# Tuning a nanobody against a Cytophagales HPt domain

The starting design was a nanobody (VHH) modelled against an HPt domain-containing protein from Cytophagales.

Target sequence: MYQLISPQTIIQYFGDDDEEMLREMIQIIIDTNLHDLKQLKQYYDNEEYAVIKKKCHKAKPSMSYVGAMKTRKLLEEIEGNLENSFDTYQELLRQIDIIEQELKNFLKSI

Starting nanobody: QVQLVESGGGLVQAEGSLRLSCLVSGDTFDSIIFGWYRQAPGKQREFVARIFSDFLTDYADSVRGRFTISKDNSKKTLYLQMGSLQPEDTAVYYCRLQDADDYWGQGTQVTVSS

The two are predicted to dock like this:
Amino acid sequence: MYQLISPQTIIQYFGDDDEEMLREMIQIIIDTNLHDLKQLKQYYDNEEYAVIKKKCHKAKPSMSYVGAMKTRKLLEEIEGNLENSFDTYQELLRQIDIIEQELKNFLKSI
Amino acid sequence: QVQLVESGGGLVQAEGSLRLSCLVSGDTFDSIIFGWYRQAPGKQREFVARIFSDFLTDYADSVRGRFTISKDNSKKTLYLQMGSLQPEDTAVYYCRLQDADDYWGQGTQVTVSS
């Protein structure tokens, strides 16, 4: 059971004909977009909002590809009000942890 | 807000080569599914190639080994290198950027003569 991701959406974007390609695409999302989003606190501490905006913007398509549309909305909220977004970022971190676990479970189920 | 501008189409002889370009306007070019599709007269639009990240490429069986999709992040340009062209490759070629929204270029005509 998936709260945040959609296996149907993942298959719609990436197909189900090549499990290794599907695994590689999902692993790239985990290792790049999700990893980067976990590391933003230092940029909030240093008021480096341009870096935060760039990292959030780059992650939005990947949230769509995995069907995490609630999480994509959080990224849009952060981008829209960077200086006041730390509480939203804390919620994003909770959702990213869930997304990563759900993606790993999805990979086991295929 | 996102615009895709294709170029490089034209008339080419069979067994020839052609490189299509797709200039992408927008804030980000990384971590997005880009693709090329084509539509021959009287046929449905069909998948040709796609790229996700620098390493993950996929091709239709009919073009595998002859066509190469690539991108240049500094130029925000998607490419399709087409080699060993055959008359059945004649079509309008479209680039595609796939986000939550779906963006297509205007298409560029490729005509392969015998």

Structures and binding outcomes here all came from computation, not experiment. Numbering runs sequentially along each chain, without an antibody scheme.

The nanobody sat on a mostly helical surface. Its CDR1 loop met target Lys58, Pro61 and an aromatic cluster of Tyr13, Phe14 and Tyr65. CDR2 covered a largely hydrophobic stretch from target Met21 to Ile29, while CDR3 reached target Tyr13, Tyr65 and Arg72. Each round mutated the best design so far.

## CDR1 beside target Pro61

The first round made p.Ser31Gly, removing a side chain that grazed target Asn33, Lys58, Pro61 and Tyr65. The variant was predicted to underperform the starting design. It found no reliable pose, perhaps because glycine loosened the loop.

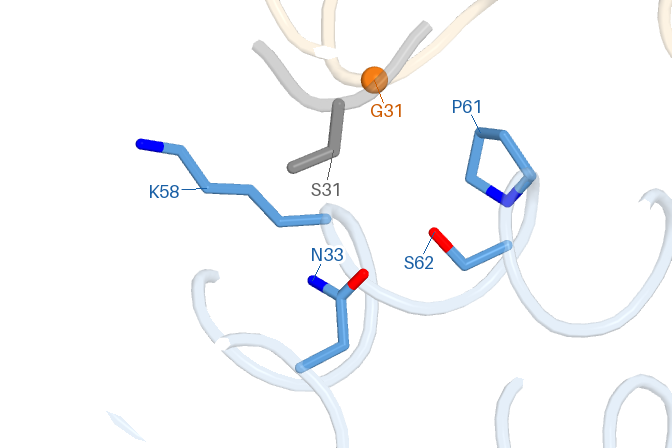
The p.Ser31Gly site near target Asn33, Lys58 and Pro61, with the old side chain gray, the new orange and target residues blue. These views use one predicted model apiece and draw its polar contacts as dashes; the discussion ignores those that don't recur across predictions.

Next came p.Ser31Asp/p.Ile32Pro/p.Ile33Leu. Ile32 had rested on target Pro61, while Ile33 lay against the aromatic cluster and made a backbone hydrogen bond to Tyr65. Computationally, this variant bound unfavorably compared with the starting design. Its placement was uncertain. Proline may have distorted the loop, but the three effects could not be separated.

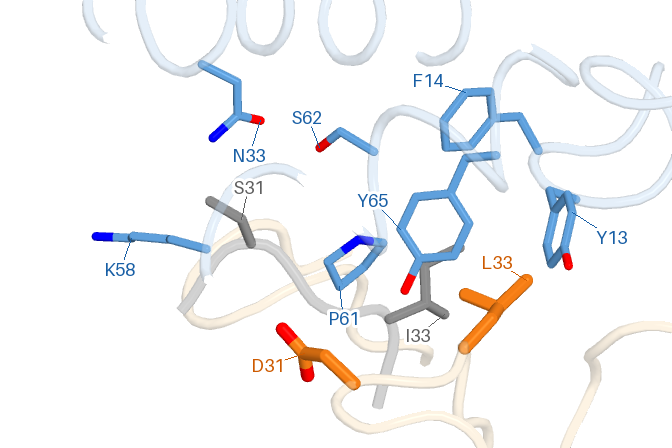
The p.Ile33Leu and p.Ser31Asp mutations with target Tyr13, Phe14, Lys58 and Tyr65.

## CDR2 and the surrounding hydrophobic surface

In p.Ser53Met/p.Leu56Phe/p.Asp58Lys, three CDR2 residues changed. Ser53 had skimmed target Ile28, Leu56 had touched Glu24, Met25 and Ile28, and Asp58 had leaned on Met21. The mutations were predicted to stabilize binding, and were carried forward.

Met53 reached target Phe14, Met25, Ile28 and Ile29, and Phe56 added Met21 to leucine's partners. Binder Lys58 formed a salt bridge with target Asp17 and a hydrogen bond to the Phe14 backbone. Binder Phe52 gave up Ile28, Ile29 and Tyr65. Fuller hydrophobic coverage and better charge pairing probably helped, though no mutation could be credited alone.

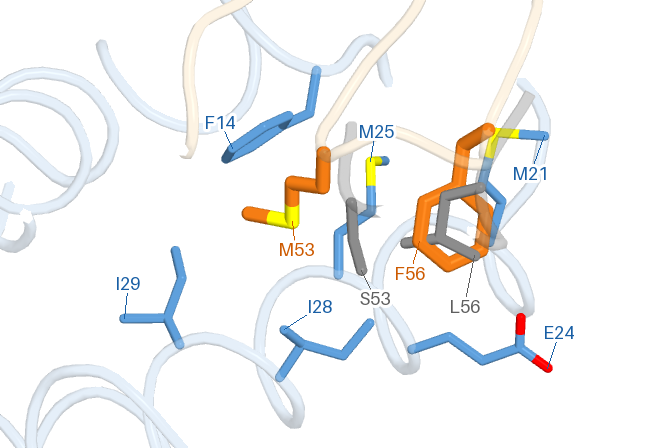
The p.Leu56Phe and p.Ser53Met mutations among target Phe14, Met21, Met25, Ile28 and Ile29.

The next round, p.Phe56Lys/p.Lys58Asn/p.Ala100Leu, replaced two of those new residues and CDR3's Ala100, which touched target Arg72. It produced much looser predicted binding than the best design so far. No dependable pose emerged. Putting a charge on the hydrophobic patch, removing the salt bridge and adding bulk at position 100 could each have contributed.

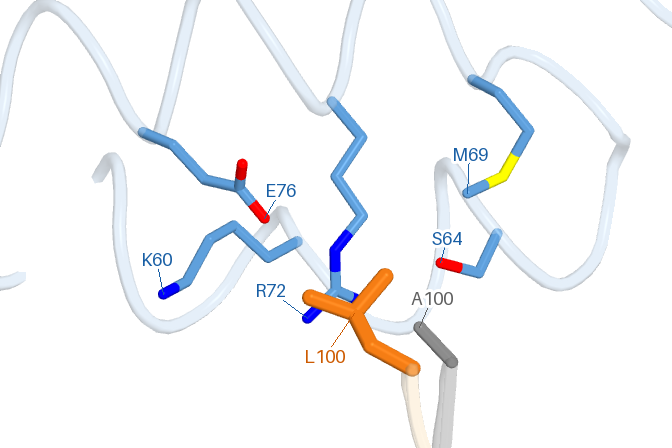
The p.Ala100Leu mutation, laid onto the earlier design's pose, near target Ser64, Met69 and Arg72.

The mutation p.Ile33Gln put an amide where isoleucine met target Tyr13, Phe14 and Tyr65. Under this change, modelled binding was far worse. The nanobody could not be placed with confidence, suggesting that these rings suited a nonpolar partner.

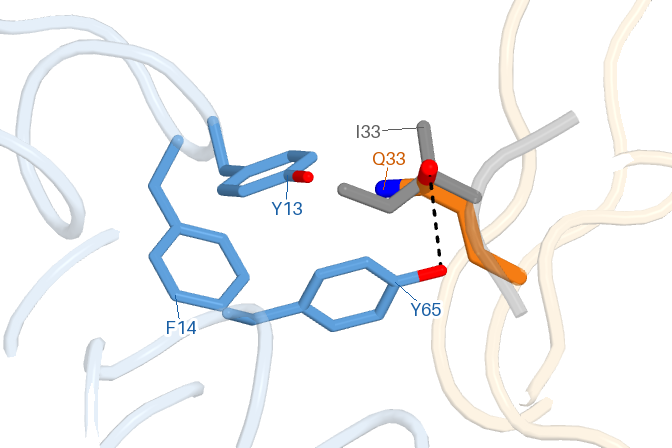
The p.Ile33Gln mutation beside target Tyr13, Phe14 and Tyr65.

With p.Phe56Trp, the ring lying on target Met21, Glu24, Met25 and Ile28 grew larger. This binder was expected to underperform the best design so far. Trp56 lost Ile28, and although binder Phe52 gained Met21, Met53 and Lys58 both let go of target Phe14. The bulkier ring may have nudged CDR2 out of position.

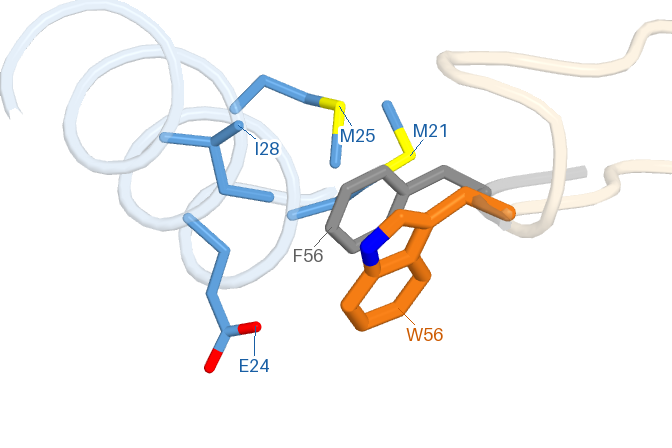
The p.Phe56Trp mutation against target Met21, Glu24, Met25 and Ile28.

## The aromatic cluster and the interface rim

Another round combined p.Ile32Leu/p.Ile33Val/p.Phe52Tyr. The original residues touched target Pro61, the aromatic cluster, and Phe14 and Met25, respectively. In the computation, the variant bound less favorably than the best design so far.

Leu32 and Tyr52 kept their partners, but Val33 held only Tyr65, and binder Met53 lost Phe14. New contacts with target His57, Ile28 and Tyr13 appeared elsewhere. Valine may have been too short to span the cluster, although its effect was not isolated.

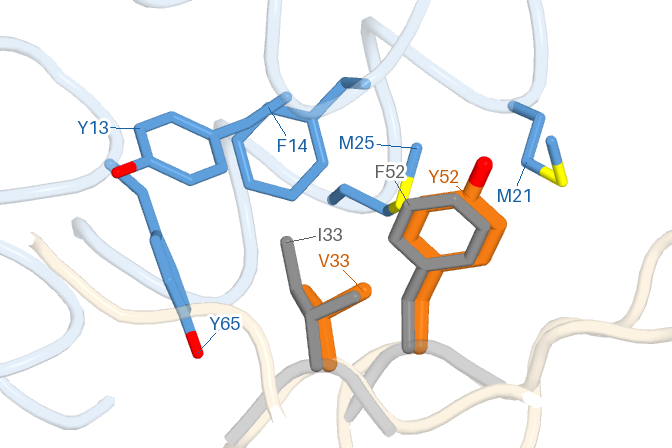
The p.Ile33Val and p.Phe52Tyr mutations with target Tyr13, Phe14, Met25 and Tyr65.

At the rim, p.Asp30Arg reversed the charge of a residue that by now formed a salt bridge with target Lys58. The predicted effect on binding was destabilizing. Arg30 and binder Asp27 both hydrogen-bonded to target His57, while Ile33 lost Phe14. The new bonds apparently did not make up for the lost charge pair and packing.

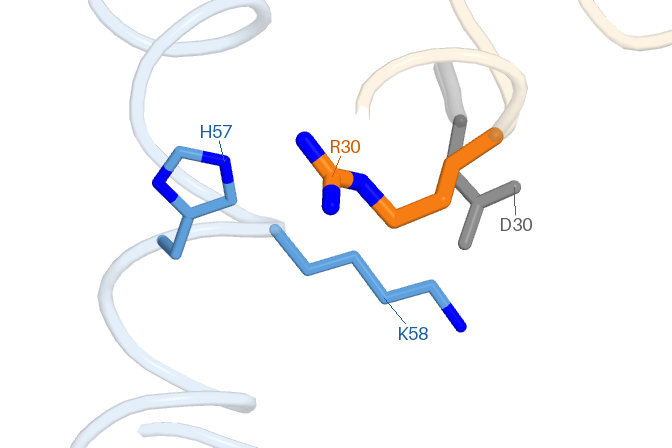
The p.Asp30Arg mutation near target His57 and Lys58.

The mutation p.Phe52Leu removed the ring that lay on target Phe14 and Met25. It gave far looser computed binding than the best design so far. Leu52 touched the same residues, but binder Met53 and Lys58 lost their hold on Phe14. The broad ring probably filled this space and supported its neighbors better than leucine could.

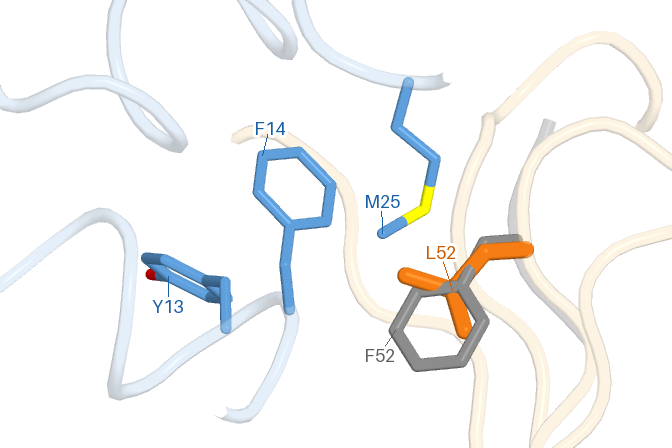
The p.Phe52Leu mutation beside target Tyr13, Phe14 and Met25.

Then p.Ile33Tyr offered the aromatic cluster a ring in place of the isoleucine nestled against it. With this mutation, predicted binding was much worse. No trustworthy pose was found. Tyrosine was probably too bulky, and its hydroxyl may have suited the site as poorly as glutamine's amide.

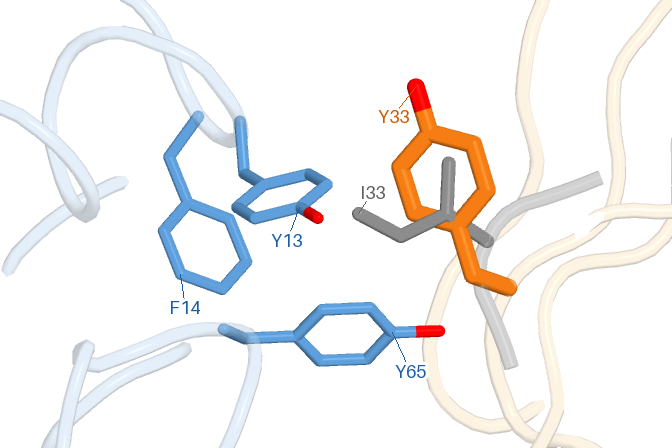
The p.Ile33Tyr mutation at target Tyr13, Phe14 and Tyr65.

## CDR3 near target Arg72, and the neighboring loops

In CDR3, p.Ala100Gly deleted the methyl group resting on target Arg72. This binder was predicted to outbind the best design so far by a wide margin, and took its place.

Gly100 only brushed target Tyr13, Ser64, Tyr65 and Arg72. Elsewhere, binder Asp27 hydrogen-bonded to His57, Arg50 bonded to the Phe14 backbone, and Phe52 regained Ile29, while Met53 lost Phe14, Met25 and Ile29. Glycine's small size or backbone freedom may have let the whole nanobody settle differently.

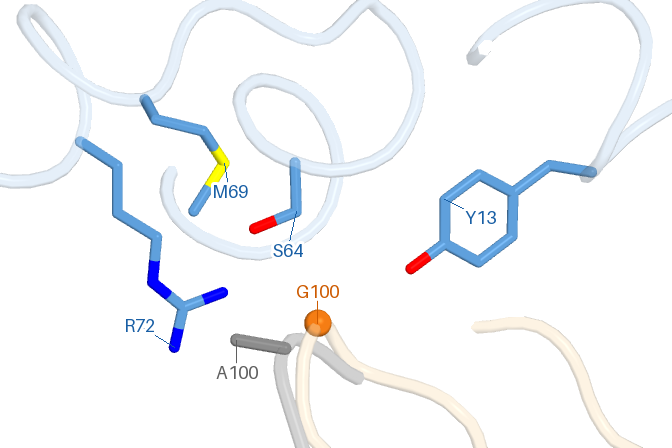
The p.Ala100Gly mutation near target Tyr13, Ser64, Met69 and Arg72.

The following round tried p.Phe56Leu/p.Gln98Tyr/p.Gly100Val. Besides replacing that glycine, it changed Phe56, on target Glu24, Met25 and Ile28, and Gln98, which touched Tyr13 and made a backbone hydrogen bond to Tyr65. Computationally, the variant bound far less favorably than the best design so far.

Leu56 and Tyr98 preserved those contacts, and Val100 grazed target Tyr13, Ser64 and Met69. Binder Asp99 gained bonds to Tyr13 and Arg72, but Ile33 lost Tyr13, Phe52 lost Phe14, and Asp27 lost its His57 bond. Added CDR3 bulk may have shifted the pose, though the smaller residue at 56 could also have mattered.

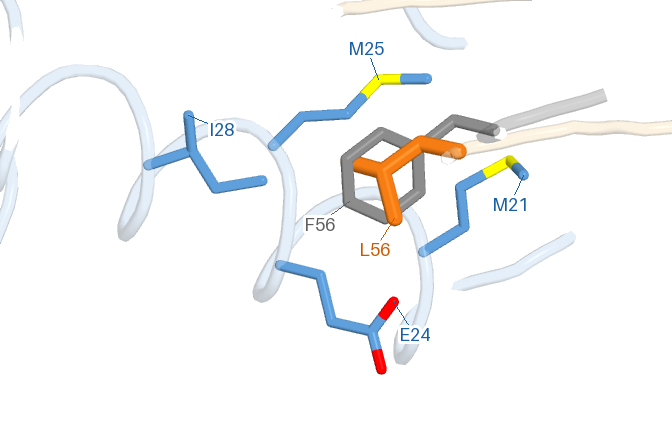
The p.Phe56Leu mutation against target Met21, Glu24, Met25 and Ile28.

In CDR1, p.Phe29Gly removed a ring with no consistent target contact. The model judged it destabilizing for binding. Gly29 skimmed target His57, and binder Ser31 gained a backbone bond to Tyr65, but Asp27's packing on His57 and Phe52's on Ile29 disappeared. Phe29 may have been bracing the loop from within.

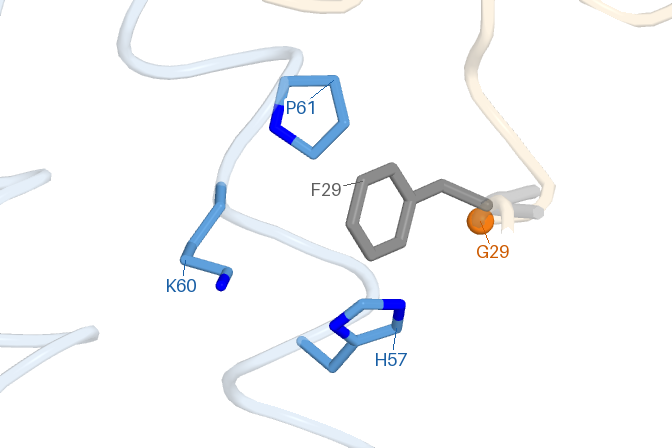
The p.Phe29Gly mutation near target His57, Lys60 and Pro61.

All three loops changed in p.Ile33Leu/p.Met53Asp/p.Gln98Ile. Ile33 had met the aromatic cluster, Met53 target Ile28, and Gln98 target Tyr13 and Tyr65. Together the mutations produced much looser predicted binding than the best design so far. Every partner was retained, so the contacts did not explain the drop. Aspartate's charge against hydrophobic Ile28 was one plausible cost.

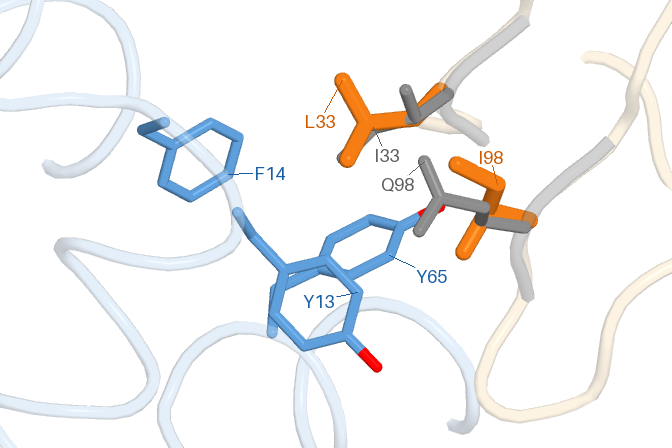
The p.Ile33Leu and p.Gln98Ile mutations beside target Tyr13, Phe14 and Tyr65.

With p.Gly100Pro, a rigid ring replaced the glycine that brushed target Ser64, Arg72 and their neighbors. Under this mutation, computed binding was far worse. Pro100 pressed on Ser64 and Arg72, and binder Ile32 and Met53 gained packing, but Asp27 left His57 and Asp30 lost its salt bridge to target Lys58. As with the other residues tried there, filling this space may have hindered the nanobody's seating.

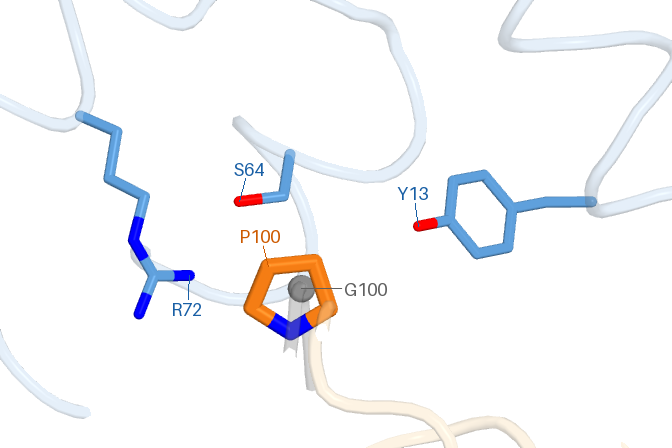
The p.Gly100Pro mutation with target Tyr13, Ser64 and Arg72.

The mutation p.Ile32Leu, now on its own, moved the branch point of the side chain resting on target Pro61. The resulting binder was predicted to outbind the best design so far, and was kept.

Leu32 still lay on Pro61. Binder Met53 recovered target Phe14, Met25 and Ile29, while Arg50 lost its Phe14 bond and Phe52 lost Ile29 and Tyr65. A subtle repacking may explain the gain. The earlier setback with Leu32 therefore probably reflected its companion mutations, although that design also lacked Gly100.

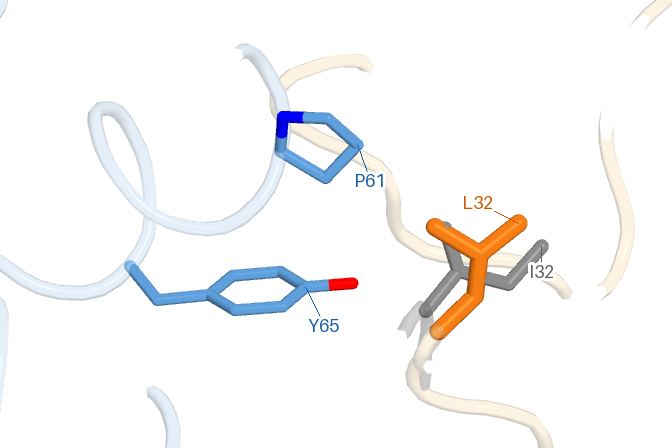
The p.Ile32Leu mutation beside target Pro61 and Tyr65.

## What the target wants

The best design overall carried p.Ile32Leu/p.Ser53Met/p.Leu56Phe/p.Asp58Lys/p.Ala100Gly. It had a confidently modelled interface and far better predicted binding than the start.

Final nanobody: QVQLVESGGGLVQAEGSLRLSCLVSGDTFDSLIFGWYRQAPGKQREFVARIFMDFFTKYADSVRGRFTISKDNSKKTLYLQMGSLQPEDTAVYYCRLQDGDDYWGQGTQVTVSS

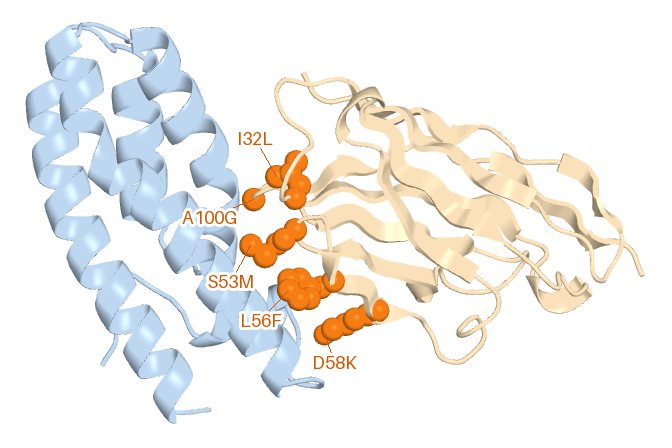
The whole final complex, with the target pale blue, the nanobody pale orange and side chains differing from the start as orange spheres.

The predictions favored a closely fitted hydrophobic center: binder Ile33 against target Tyr13, Phe14 and Tyr65, Phe52 on Phe14 and Met25, and Leu32 on Pro61. Met53 and Phe56 covered the stretch from target Met21 to Ile29, and binder Lys58 paired with Asp17, though these three were favored only as a set.

Around that center, the predictions favored keeping binder Phe29, Ser31 and an acidic residue at 30, near target Lys58. Gln98 and Asp99 supplied backbone hydrogen bonds, while position 100 did best with no side chain.

They argued against a polar or bulky residue at 33, leucine at 52, tryptophan at 56 and bulk at 100. Less certainly, they also disfavored charge at 53 or 56, where the target called for nonpolar side chains of the right size.